# Design review: a nanobody against a UPF0033 domain protein

The target was a UPF0033 domain-containing protein from Sutterellaceae: MLDLRGMACPLPVLRTKKALAKKAAGDVVEVLTDDPHAVPDIRLFCEQSGHILVAQEMQADGKTTKHVVKHRP

The starting binder was a 123-residue nanobody: QVQLVESGGGLVQAGGSLRLSCAASGRTFIIDVMGWFRQAPGKERESVAAIILDIGRTHYADSVKGRFTISRDNSKNTVYLQMNSLKPEDTAVYYCAAYRDNESVSPEDNYYWGQGTQVTVSS

This is the structural model for those sequences.
């Protein structure tokens, strides 16, 4: 679990990229963000990198998003 | 070390356009973001526009949305700011900035700044 709440764009996507670079194919990284820009930023990063965006789920507090990203094959 | 070289500033009448350029050179590391800040006399420096170089996502201050466009060249070493429909309140020194996310230093030490270029919008 990578907690990036309190970080504004561009930090969430930059830190997500760094976390995935340390993982092996098929590994899952879960990321928490509260900056609305993180949603489209991380989605575009996954589309361009080939990592699989499994989910982006608004949490119960109404401001935190959990991103579930699987490292590309 | 990165060096940022700005160009394109000047004097323009309200309603006019300017295009600013910023080239990064001397890189010994990957630059994550490039963008523009501005500072008017007696005011604090404020963010204007930024582009995340790897993915091409752009961000703008509300005051410039729809009027300014940030873009990058294919090498991702040069960014441009196209400023249209300029207003007197856009008058400021415009600074190119580069950002490298280094978790080992304080956030302000992750920014690299150009010398600034004056933009003056007359009525």
């Amino acid at each position: 679990m990578l907690d990036l709440r309190g970080m504004a764009c561009p930090l969430p996507v930059l830190r997500t990229k760094k976390a995935l670079a340390k993982k092996a194919a098929g590994d899952v990284v879960e990321v928490l963000t509260d900056d609305p820009h993180a949603v489209p930023d991380i989605r575009l990063f996954c589309e361009q990198s080939g990592h699989i965006l499994v989910a982006q789920e608004m949490q119960a507090d109404g401001k935190t998003t959990k991103h579930v990203v699987k490292h590309r094959p | 070390q990165v060096q940022l070289v700005e160009s394109g500033g000047g004097l323009v009448q309200a309603g006019g356009s300017l295009r600013l350029s910023c080239a990064a050179s001397g890189r010994t590391f990957i630059i994550d973001v490039m963008g523009w800040f501005r500072q008017a006399p007696g005011k604090e420096r404020e963010s204007v526009a930024a582009i995340i170089l790897d993915i091409g996502r752009t961000h703008y201050a509300d005051s410039v949305k729809g009027r300014f466009t940030i873009s990058r060249d294919n090498s991702k070493n040069t960014v441009y700011l196209q400023m249209n429909s300029l207003k007197p309140e856009d008058t400021a020194v415009y600074y190119c900035a580069a950002y490298r996310d280094n978790e080992s230093v304080s956030p302000e030490d992750n920014y690299y700044w150009g010398q600034g270029t004056q933009v003056t919008v007359s009525s």

The site was largely helical. The target's Pro10, Leu11 and Leu14 offered a nonpolar surface, with basic Arg15, Lys17 and Lys18 nearby, while another stretch presented Asp41, Leu44, Phe45 and Gln48 to the binder's CDR2 loop. Numbering is sequential along each chain and follows no antibody scheme.

All structures and binding effects here were predicted by a model, and none is an experimental finding.

## 1. Asp32Met and Ile55Ser

The first mutant changed the binder's aspartate 32 to methionine and isoleucine 55 to serine. Asp32, in CDR1, rested against target Leu14. Ile55, in CDR2, touched target Leu44, Phe45 and Gln48, with a backbone hydrogen bond to Gln48.

Predicted binding showed a loss relative to the parent, meaning the best design so far, here the starting nanobody. No reliable bound structure emerged. Serine may have given up useful nonpolar contact, but the two effects could not be separated.

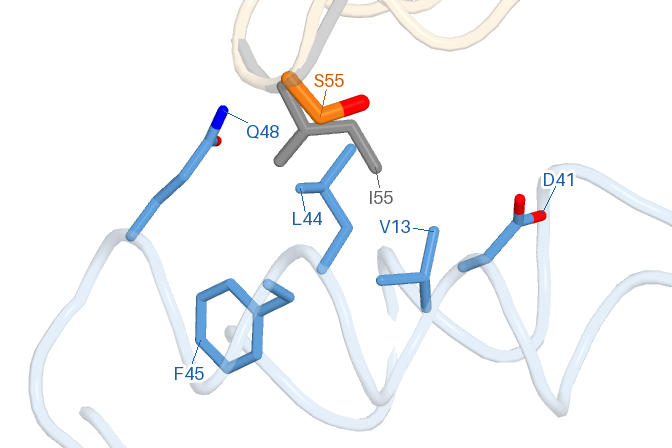
Isoleucine 55 to serine, overlaid on the parent's pose, with the old side chain gray, the new one orange and target residues including Leu44, Phe45 and Gln48 blue. Each close-up shows one of several predicted models, with close polar atoms joined by dashes; some don't hold up in repeat predictions, and the text doesn't count them.

## 2. Glu103Lys

In CDR3, glutamate 103 was changed to lysine. The glutamate had formed salt bridges with target Arg15 and Lys18.

The model said this greatly weakened the interface, and it could not place the mutant with confidence. The reversed charge probably turned attraction to that basic patch into repulsion.

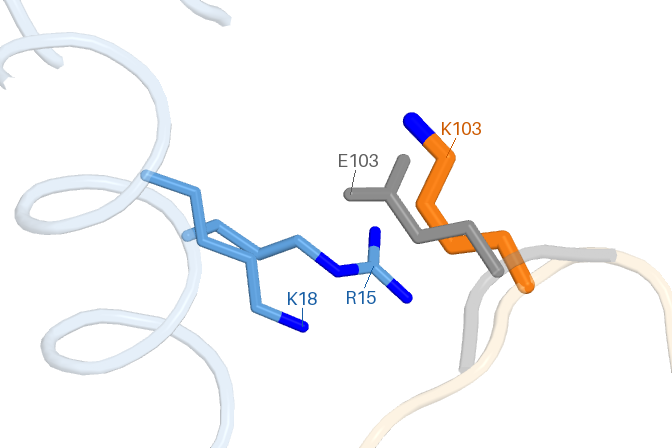
Glutamate 103 to lysine, beside target Arg15 and Lys18.

## 3. Asp54Ser and Asp101Glu

This mutant took aspartate 54 to serine and aspartate 101 to glutamate. Asp54, in CDR2, paired with target Lys17. Asp101, in CDR3, touched target Leu11, formed salt bridges with Arg15 and Lys18, and made a backbone hydrogen bond to Lys18.

The mutant was expected to bind less avidly than the parent. Its pose was uncertain. Either the missing charge at 54 or the longer acid at 101 could have disturbed the ion pairing.

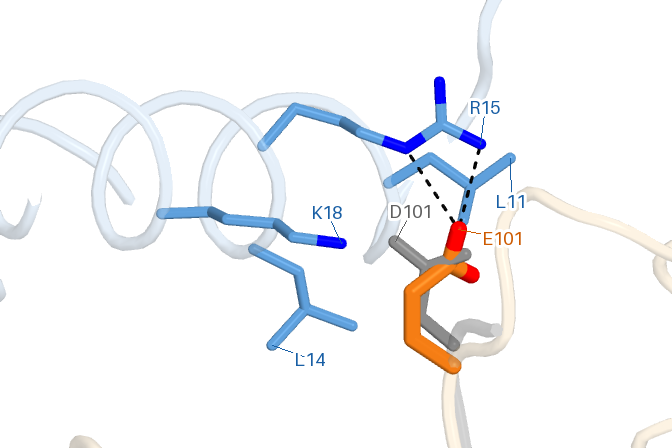
Aspartate 101 to glutamate, near target Arg15 and Lys18.

## 4. Asp101Trp

Changing aspartate 101 to tryptophan replaced the acid facing target Arg15 and Lys18 with a large, neutral aromatic group.

The computed call was worse, with no dependable structure. Any contact the ring offered probably failed to repay the lost charge.

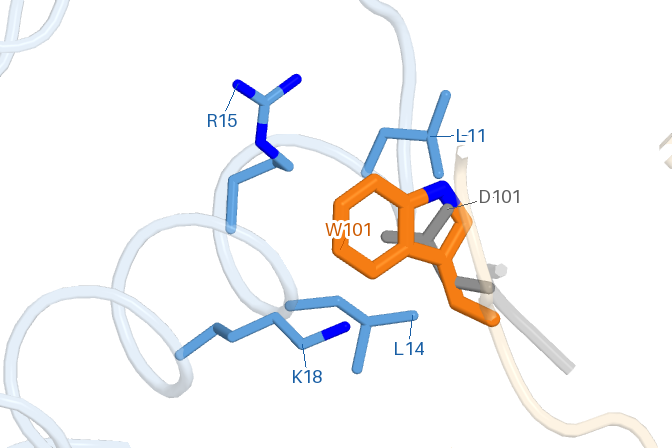
Aspartate 101 to tryptophan, with target Leu11, Leu14, Arg15 and Lys18.

## 5. Ile52Val and Ile55Leu

Two CDR2 substitutions came together, isoleucine 52 to valine and isoleucine 55 to leucine. Ile52 lay against target Pro10, and Ile55 against target Leu44, Phe45 and Gln48.

As I read the prediction, the pair was a loss for binding. The model settled on no clear pose. Both substitutions preserved nonpolar character, which suggested a problem of size or shape.

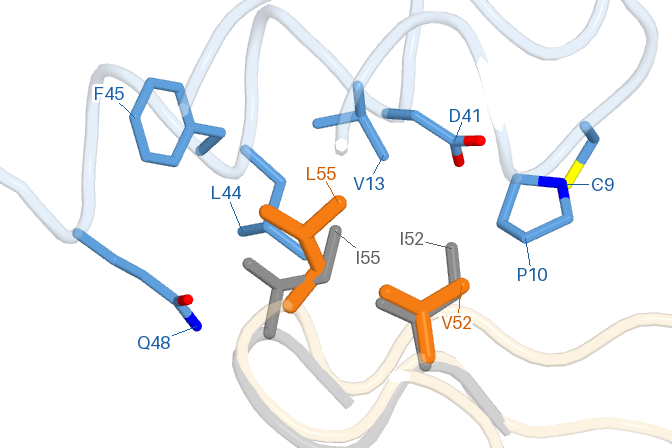
Isoleucine 52 to valine and isoleucine 55 to leucine, overlaid on the parent's pose near target Pro10 and Phe45.

## 6. Ile52Val and Asp101Gly

Isoleucine 52 to valine was next paired with aspartate 101 to glycine. The isoleucine had met target Pro10, and the aspartate target Leu11, Arg15 and Lys18.

When binding was modelled, the result was a large loss relative to the parent. No contacts could be trusted, but glycine removed a charge and may also have loosened CDR3.

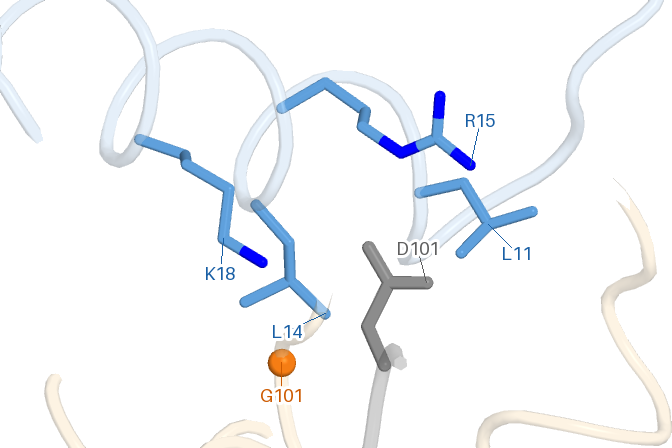
Aspartate 101 to glycine, near target Arg15 and Lys18.

## 7. Asp32Val and Val33Ile

In CDR1, aspartate 32 went to valine and valine 33 to isoleucine. The original residues touched target Leu14 and Pro10, respectively.

According to the model, the pair sharply weakened the interface. Added nonpolar bulk might have seemed suited to those partners, and without a credible pose the loss went unexplained.

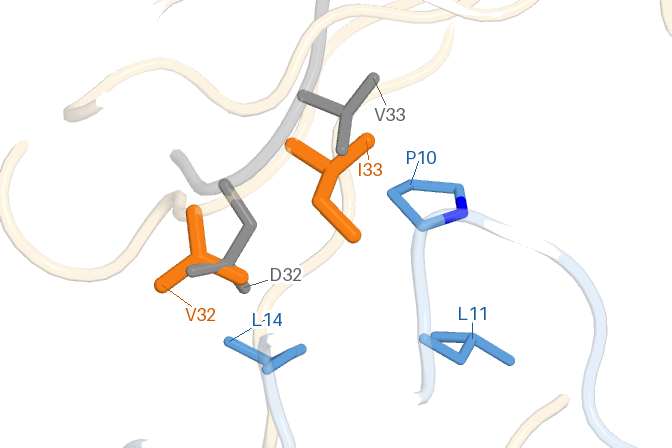
Aspartate 32 to valine and valine 33 to isoleucine, with target Pro10, Leu11 and Leu14.

## 8. Ile55Leu

Isoleucine 55 to leucine was now made alone, moving the branch point of the side chain that met target Leu44, Phe45 and Gln48.

This binder was predicted to hold the target more avidly, and it became the parent. Leu55 kept Phe45 and the backbone hydrogen bond to Gln48, while trading its packing against Leu44 and Gln48 for target Val13. Its shape apparently fitted better in this setting. The result also implicated valine 52 in the loss of mutant 5, which differed only there.

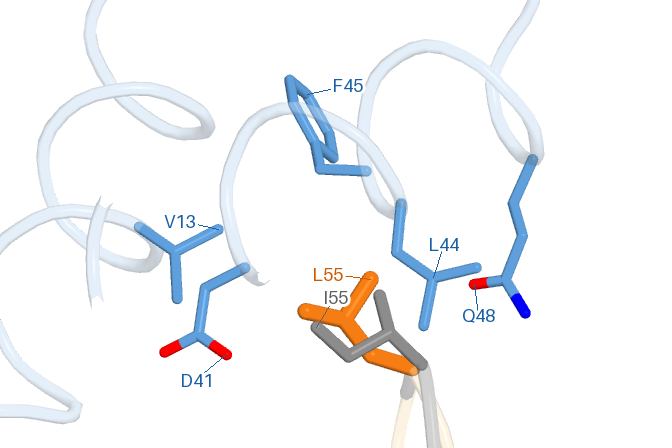
Isoleucine 55 to leucine, among target Val13, Leu44, Phe45 and Gln48.

## 9. Asp32Tyr and Asp101Ser

On the Leu55 parent, aspartate 32 was changed to tyrosine and aspartate 101 to serine. Asp32 still touched target Leu14, and Asp101 still paired with target Arg15 and Lys18.

The model's call was far worse, and the binding geometry was unresolved. Serine probably could not stand in for a charged group, although the bulky tyrosine may have contributed.

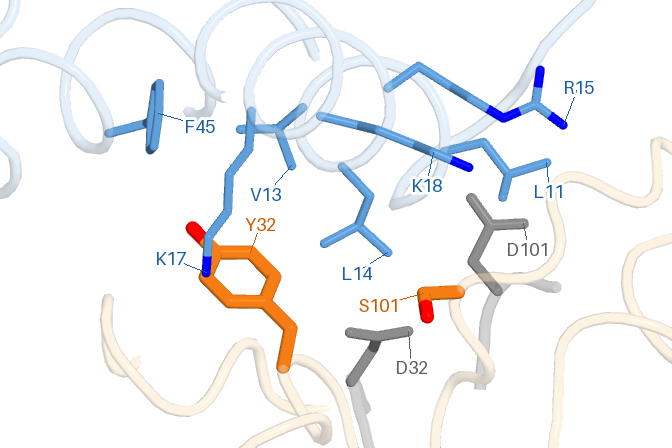
Aspartate 32 to tyrosine and aspartate 101 to serine, near target Leu14, Arg15 and Lys18.

## 10. Arg57Pro and Tyr99Gly

This mutant changed arginine 57 to proline and tyrosine 99 to glycine. Arg57, in CDR2, lay along target Pro40 and Leu44 and formed a salt bridge with Asp41. Tyr99, in CDR3, covered target Leu11.

I read the computed result as a heavy loss for binding. No convincing complex was produced. Proline could have distorted CDR2, while glycine stripped an aromatic surface from CDR3.

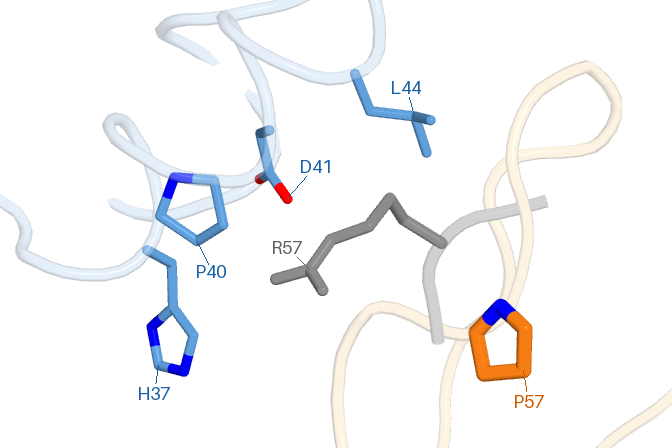
Arginine 57 to proline, overlaid on the parent's pose beside target Pro40, Asp41 and Leu44.

## 11. Asp32Met and Ile52Tyr

Aspartate 32 to methionine was combined with isoleucine 52 to tyrosine, at positions touching target Leu14 and Pro10, respectively.

The binding prediction came out as a loss against the parent. Tyrosine may have crowded Pro10, but the pose was unreliable and methionine could equally have been responsible.

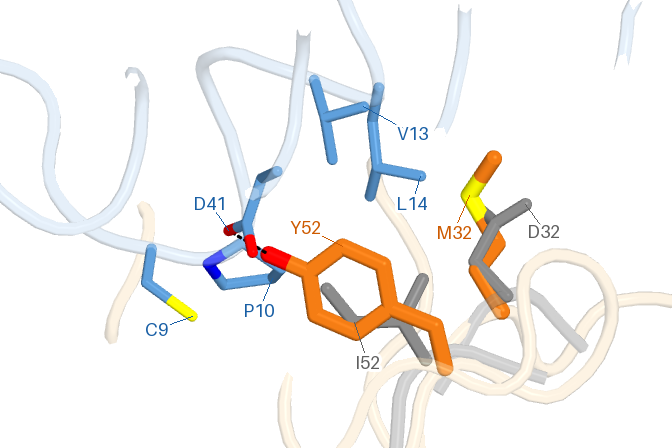
Aspartate 32 to methionine and isoleucine 52 to tyrosine, near target Pro10, Val13 and Leu14.

## 12. Leu55Tyr and Asp101Glu

Here leucine 55 went to tyrosine and aspartate 101 to glutamate. Leu55 had nestled against target Val13 and Phe45, while Asp101 engaged target Leu11, Arg15 and Lys18.

The model indicated a much weaker interface and gave no firm placement. Both side chains grew, so either may have exceeded the available room. As in mutant 3, keeping the charge at 101 did not prevent a loss.

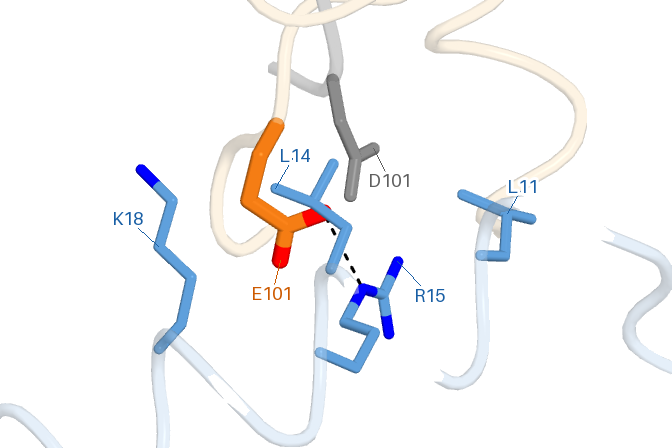
Aspartate 101 to glutamate, with target Leu11, Leu14, Arg15 and Lys18.

## 13. Arg57Gln and His59Phe

In CDR2, arginine 57 was changed to glutamine and histidine 59 to phenylalanine. Arg57 had touched target Pro40 and Leu44 and paired with Asp41, whereas His59 met only target His37.

The mutant was expected to bind far more avidly, and both substitutions were carried forward. Gln57 hydrogen-bonded to the backbone of target Asp41 and lay against Leu44 and Phe45. Phe59 contacted target Cys9, Pro10, Val13 and Asp41.

Other binder residues shifted too. Ile52 gained target Val13 and Leu14. Leu55 gained target Lys17 but lost Val13 and the hydrogen bond to Gln48, and Asp101 left target Leu11. Broader nonpolar burial and the new hydrogen bond plausibly outweighed the lost salt bridge, though neither substitution could be credited alone.

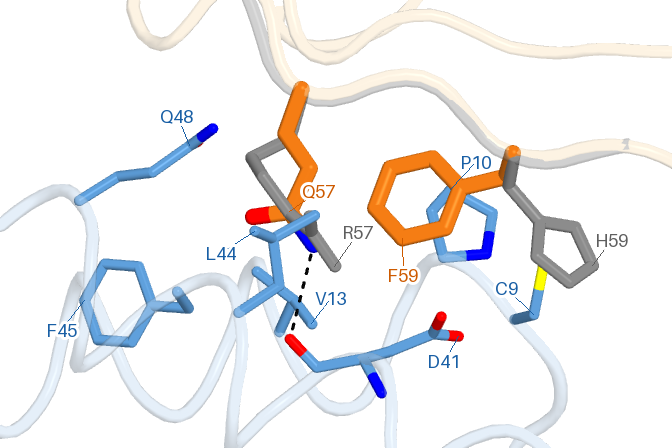
Arginine 57 to glutamine and histidine 59 to phenylalanine, with the old binder overlaid on the new pose near target Pro10, Val13, Asp41 and Phe45.

## 14. Tyr99Ile

Tyrosine 99, which covered target Leu11 and Leu14 in the new parent, was changed to isoleucine.

The predicted verdict was worse. Ile99 only grazed Leu11, suggesting that it lacked the ring's reach. Binder Glu103 switched its salt bridge from target Lys18 to Lys22, and binder Asp32 picked up Lys18, apparently without making up the difference.

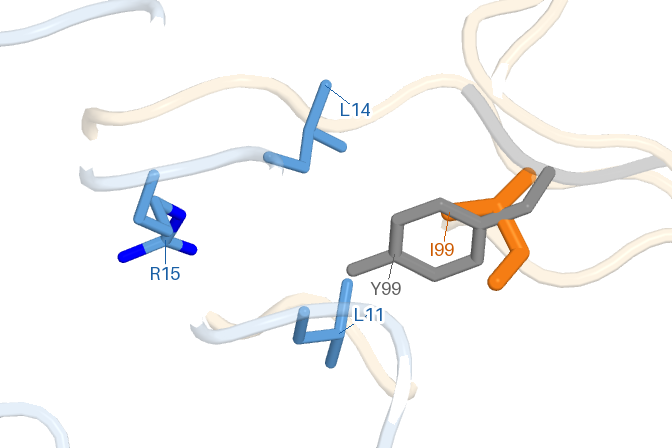
Tyrosine 99 to isoleucine, beside target Leu11, Leu14 and Arg15.

## 15. Ser104Gly

Serine 104 to glycine altered a CDR3 residue with no persistent target contact.

To my eye, the prediction made this roughly a non-event for binding, and the parent was kept. Glycine made no lasting contact either, which probably explained the tolerance. Binder Glu103 lost its packing against target Arg15 and its salt bridge to Lys18 at no evident cost.

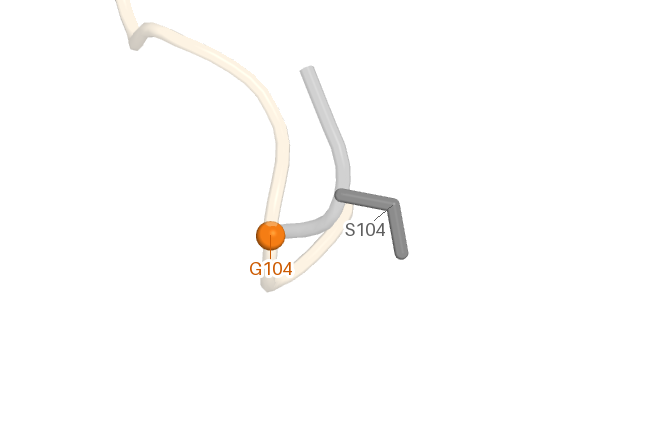
Serine 104 to glycine, with no target residue near enough to draw.

## 16. Leu55Trp and Gln57Phe

This mutant took leucine 55 to tryptophan and glutamine 57 to phenylalanine. Leu55 touched target Lys17 and Phe45, and Gln57 met target Leu44, Phe45 and the Asp41 backbone.

Computed binding showed a large loss relative to the parent. Trp55 kept the same partners, while Phe57 touched target Val13, Leu44, Phe45 and Gln48 but gave up the hydrogen bond. Binder Ile52 left target Pro10, and target Lys18 lost its hydrogen bond with binder Asp101 and its salt bridge with Glu103. The bulky rings may have pushed the binder out of register.

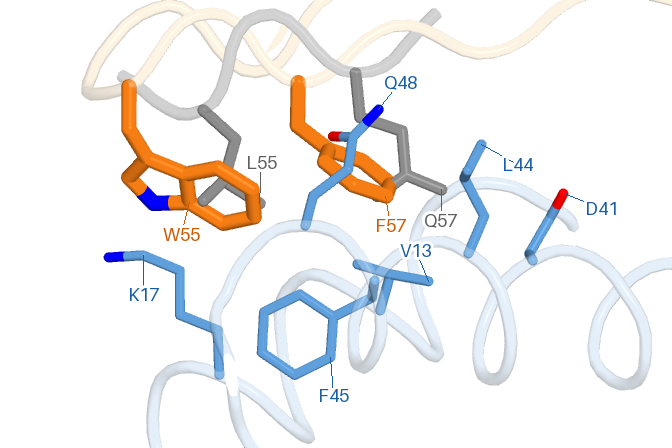
Leucine 55 to tryptophan and glutamine 57 to phenylalanine, near target Lys17, Asp41, Leu44 and Phe45.

## 17. Ile52Phe and Asp54Trp

Isoleucine 52 to phenylalanine came with aspartate 54 to tryptophan. Ile52 had sat among target Pro10, Val13 and Leu14, and Asp54 had paired with target Lys17.

The model said the interface was greatly weakened, and it offered no trustworthy arrangement. Crowding and loss of the acid facing Lys17 were both plausible causes.

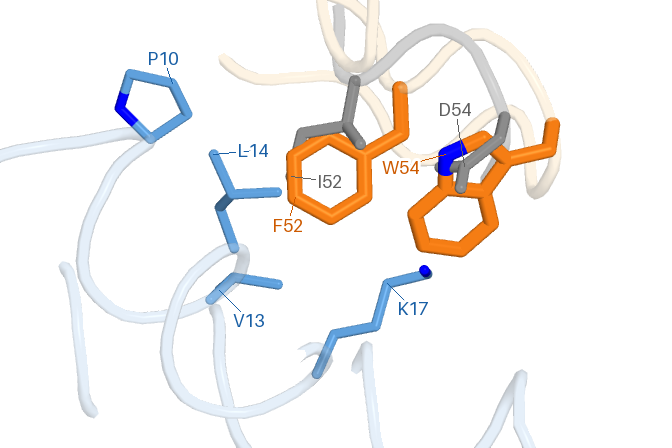
Isoleucine 52 to phenylalanine and aspartate 54 to tryptophan, with target Pro10, Val13, Leu14 and Lys17.

## 18. Ala50Gln and Leu55Ile

In CDR2, alanine 50 was changed to glutamine and leucine 55 back to isoleucine. Ala50 touched target Pro10, and Leu55 target Lys17 and Phe45.

This binder was predicted to bind more avidly than the parent and replaced it. Both new residues kept their predecessors' partners, so the contacts did not explain the gain. Glutamine may have filled space beside Pro10, or the preference at 55 may have changed once 57 and 59 were altered.

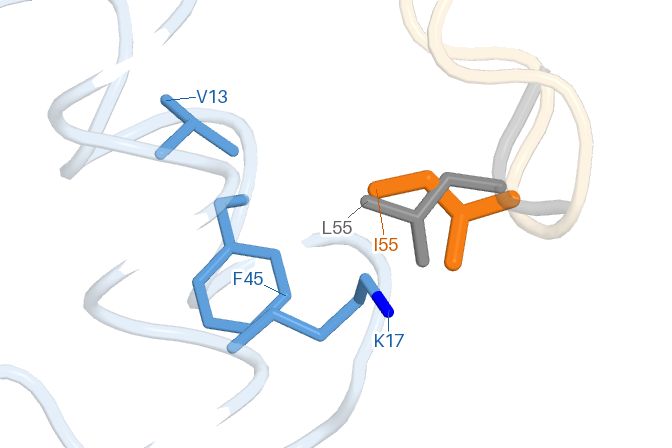
Leucine 55 to isoleucine, among target Val13, Lys17 and Phe45.

## 19. Phe59Pro and Asp101Asn

This mutant changed phenylalanine 59 to proline and aspartate 101 to asparagine. Phe59 contacted target Cys9, Pro10, Val13 and Asp41. Asp101 touched target Leu14 and formed salt bridges with Arg15 and Lys18.

The computed call was far worse, with the pose left in doubt. Removing the aromatic ring, constraining the backbone or neutralizing the acid could each have contributed.

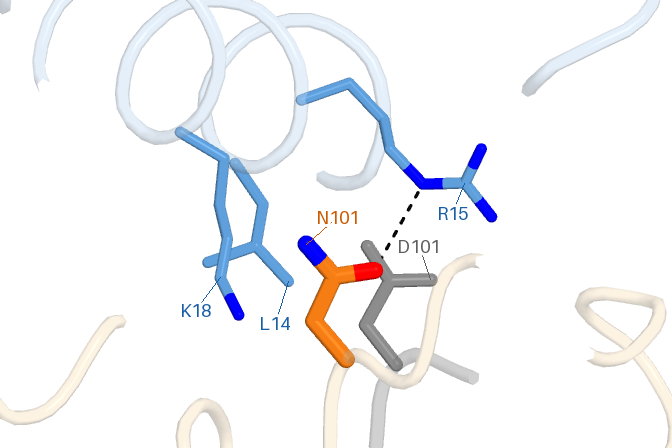
Aspartate 101 to asparagine, beside target Leu14, Arg15 and Lys18.

## The resulting design and the target's preferences

Mutant 18 was the best overall and was predicted to bind far better than the start. It carried alanine 50 to glutamine, arginine 57 to glutamine and histidine 59 to phenylalanine, with position 55 restored to isoleucine.

Its sequence was: QVQLVESGGGLVQAGGSLRLSCAASGRTFIIDVMGWFRQAPGKERESVAQIILDIGQTFYADSVKGRFTISRDNSKNTVYLQMNSLKPEDTAVYYCAAYRDNESVSPEDNYYWGQGTQVTVSS

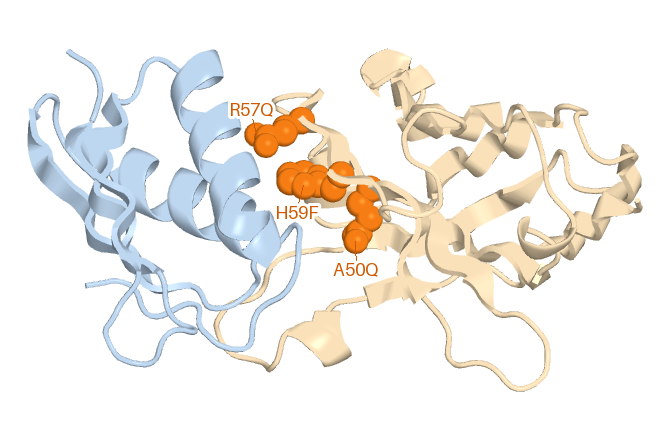
The final complex, with the target pale blue, the binder pale orange and side chains that differ from the start as orange spheres.

The predictions favored close-fitting cover of the target's Pro10, Leu11, Val13 and Leu14. In the confidently modelled final interface, binder Ile52 and the aromatic Phe59 and Tyr99 supplied much of it, supported by Asp32, Val33, Gln50 and Pro107. Toward target Phe45, the model preferred isoleucine or leucine at binder position 55, and a glutamine at 57 that could reach the target's Asp41 backbone. Gln57 and Phe59 were supported as a pair, as were Gln50 and the restored Ile55.

The predictions also favored acids opposite the basic helix: binder Asp54 for target Lys17, and binder Asp101 and Glu103 for target Arg15 and Lys18. The clearest things to avoid were lysine at 103, tryptophan at 101, isoleucine at 99 and valine at 52. Every mutant that replaced Asp32 or Asp101, put an aromatic ring at 52, 54, 55 or 57, or put proline at 57 or 59 was also predicted to bind less well, although nearly all of that evidence came from paired substitutions.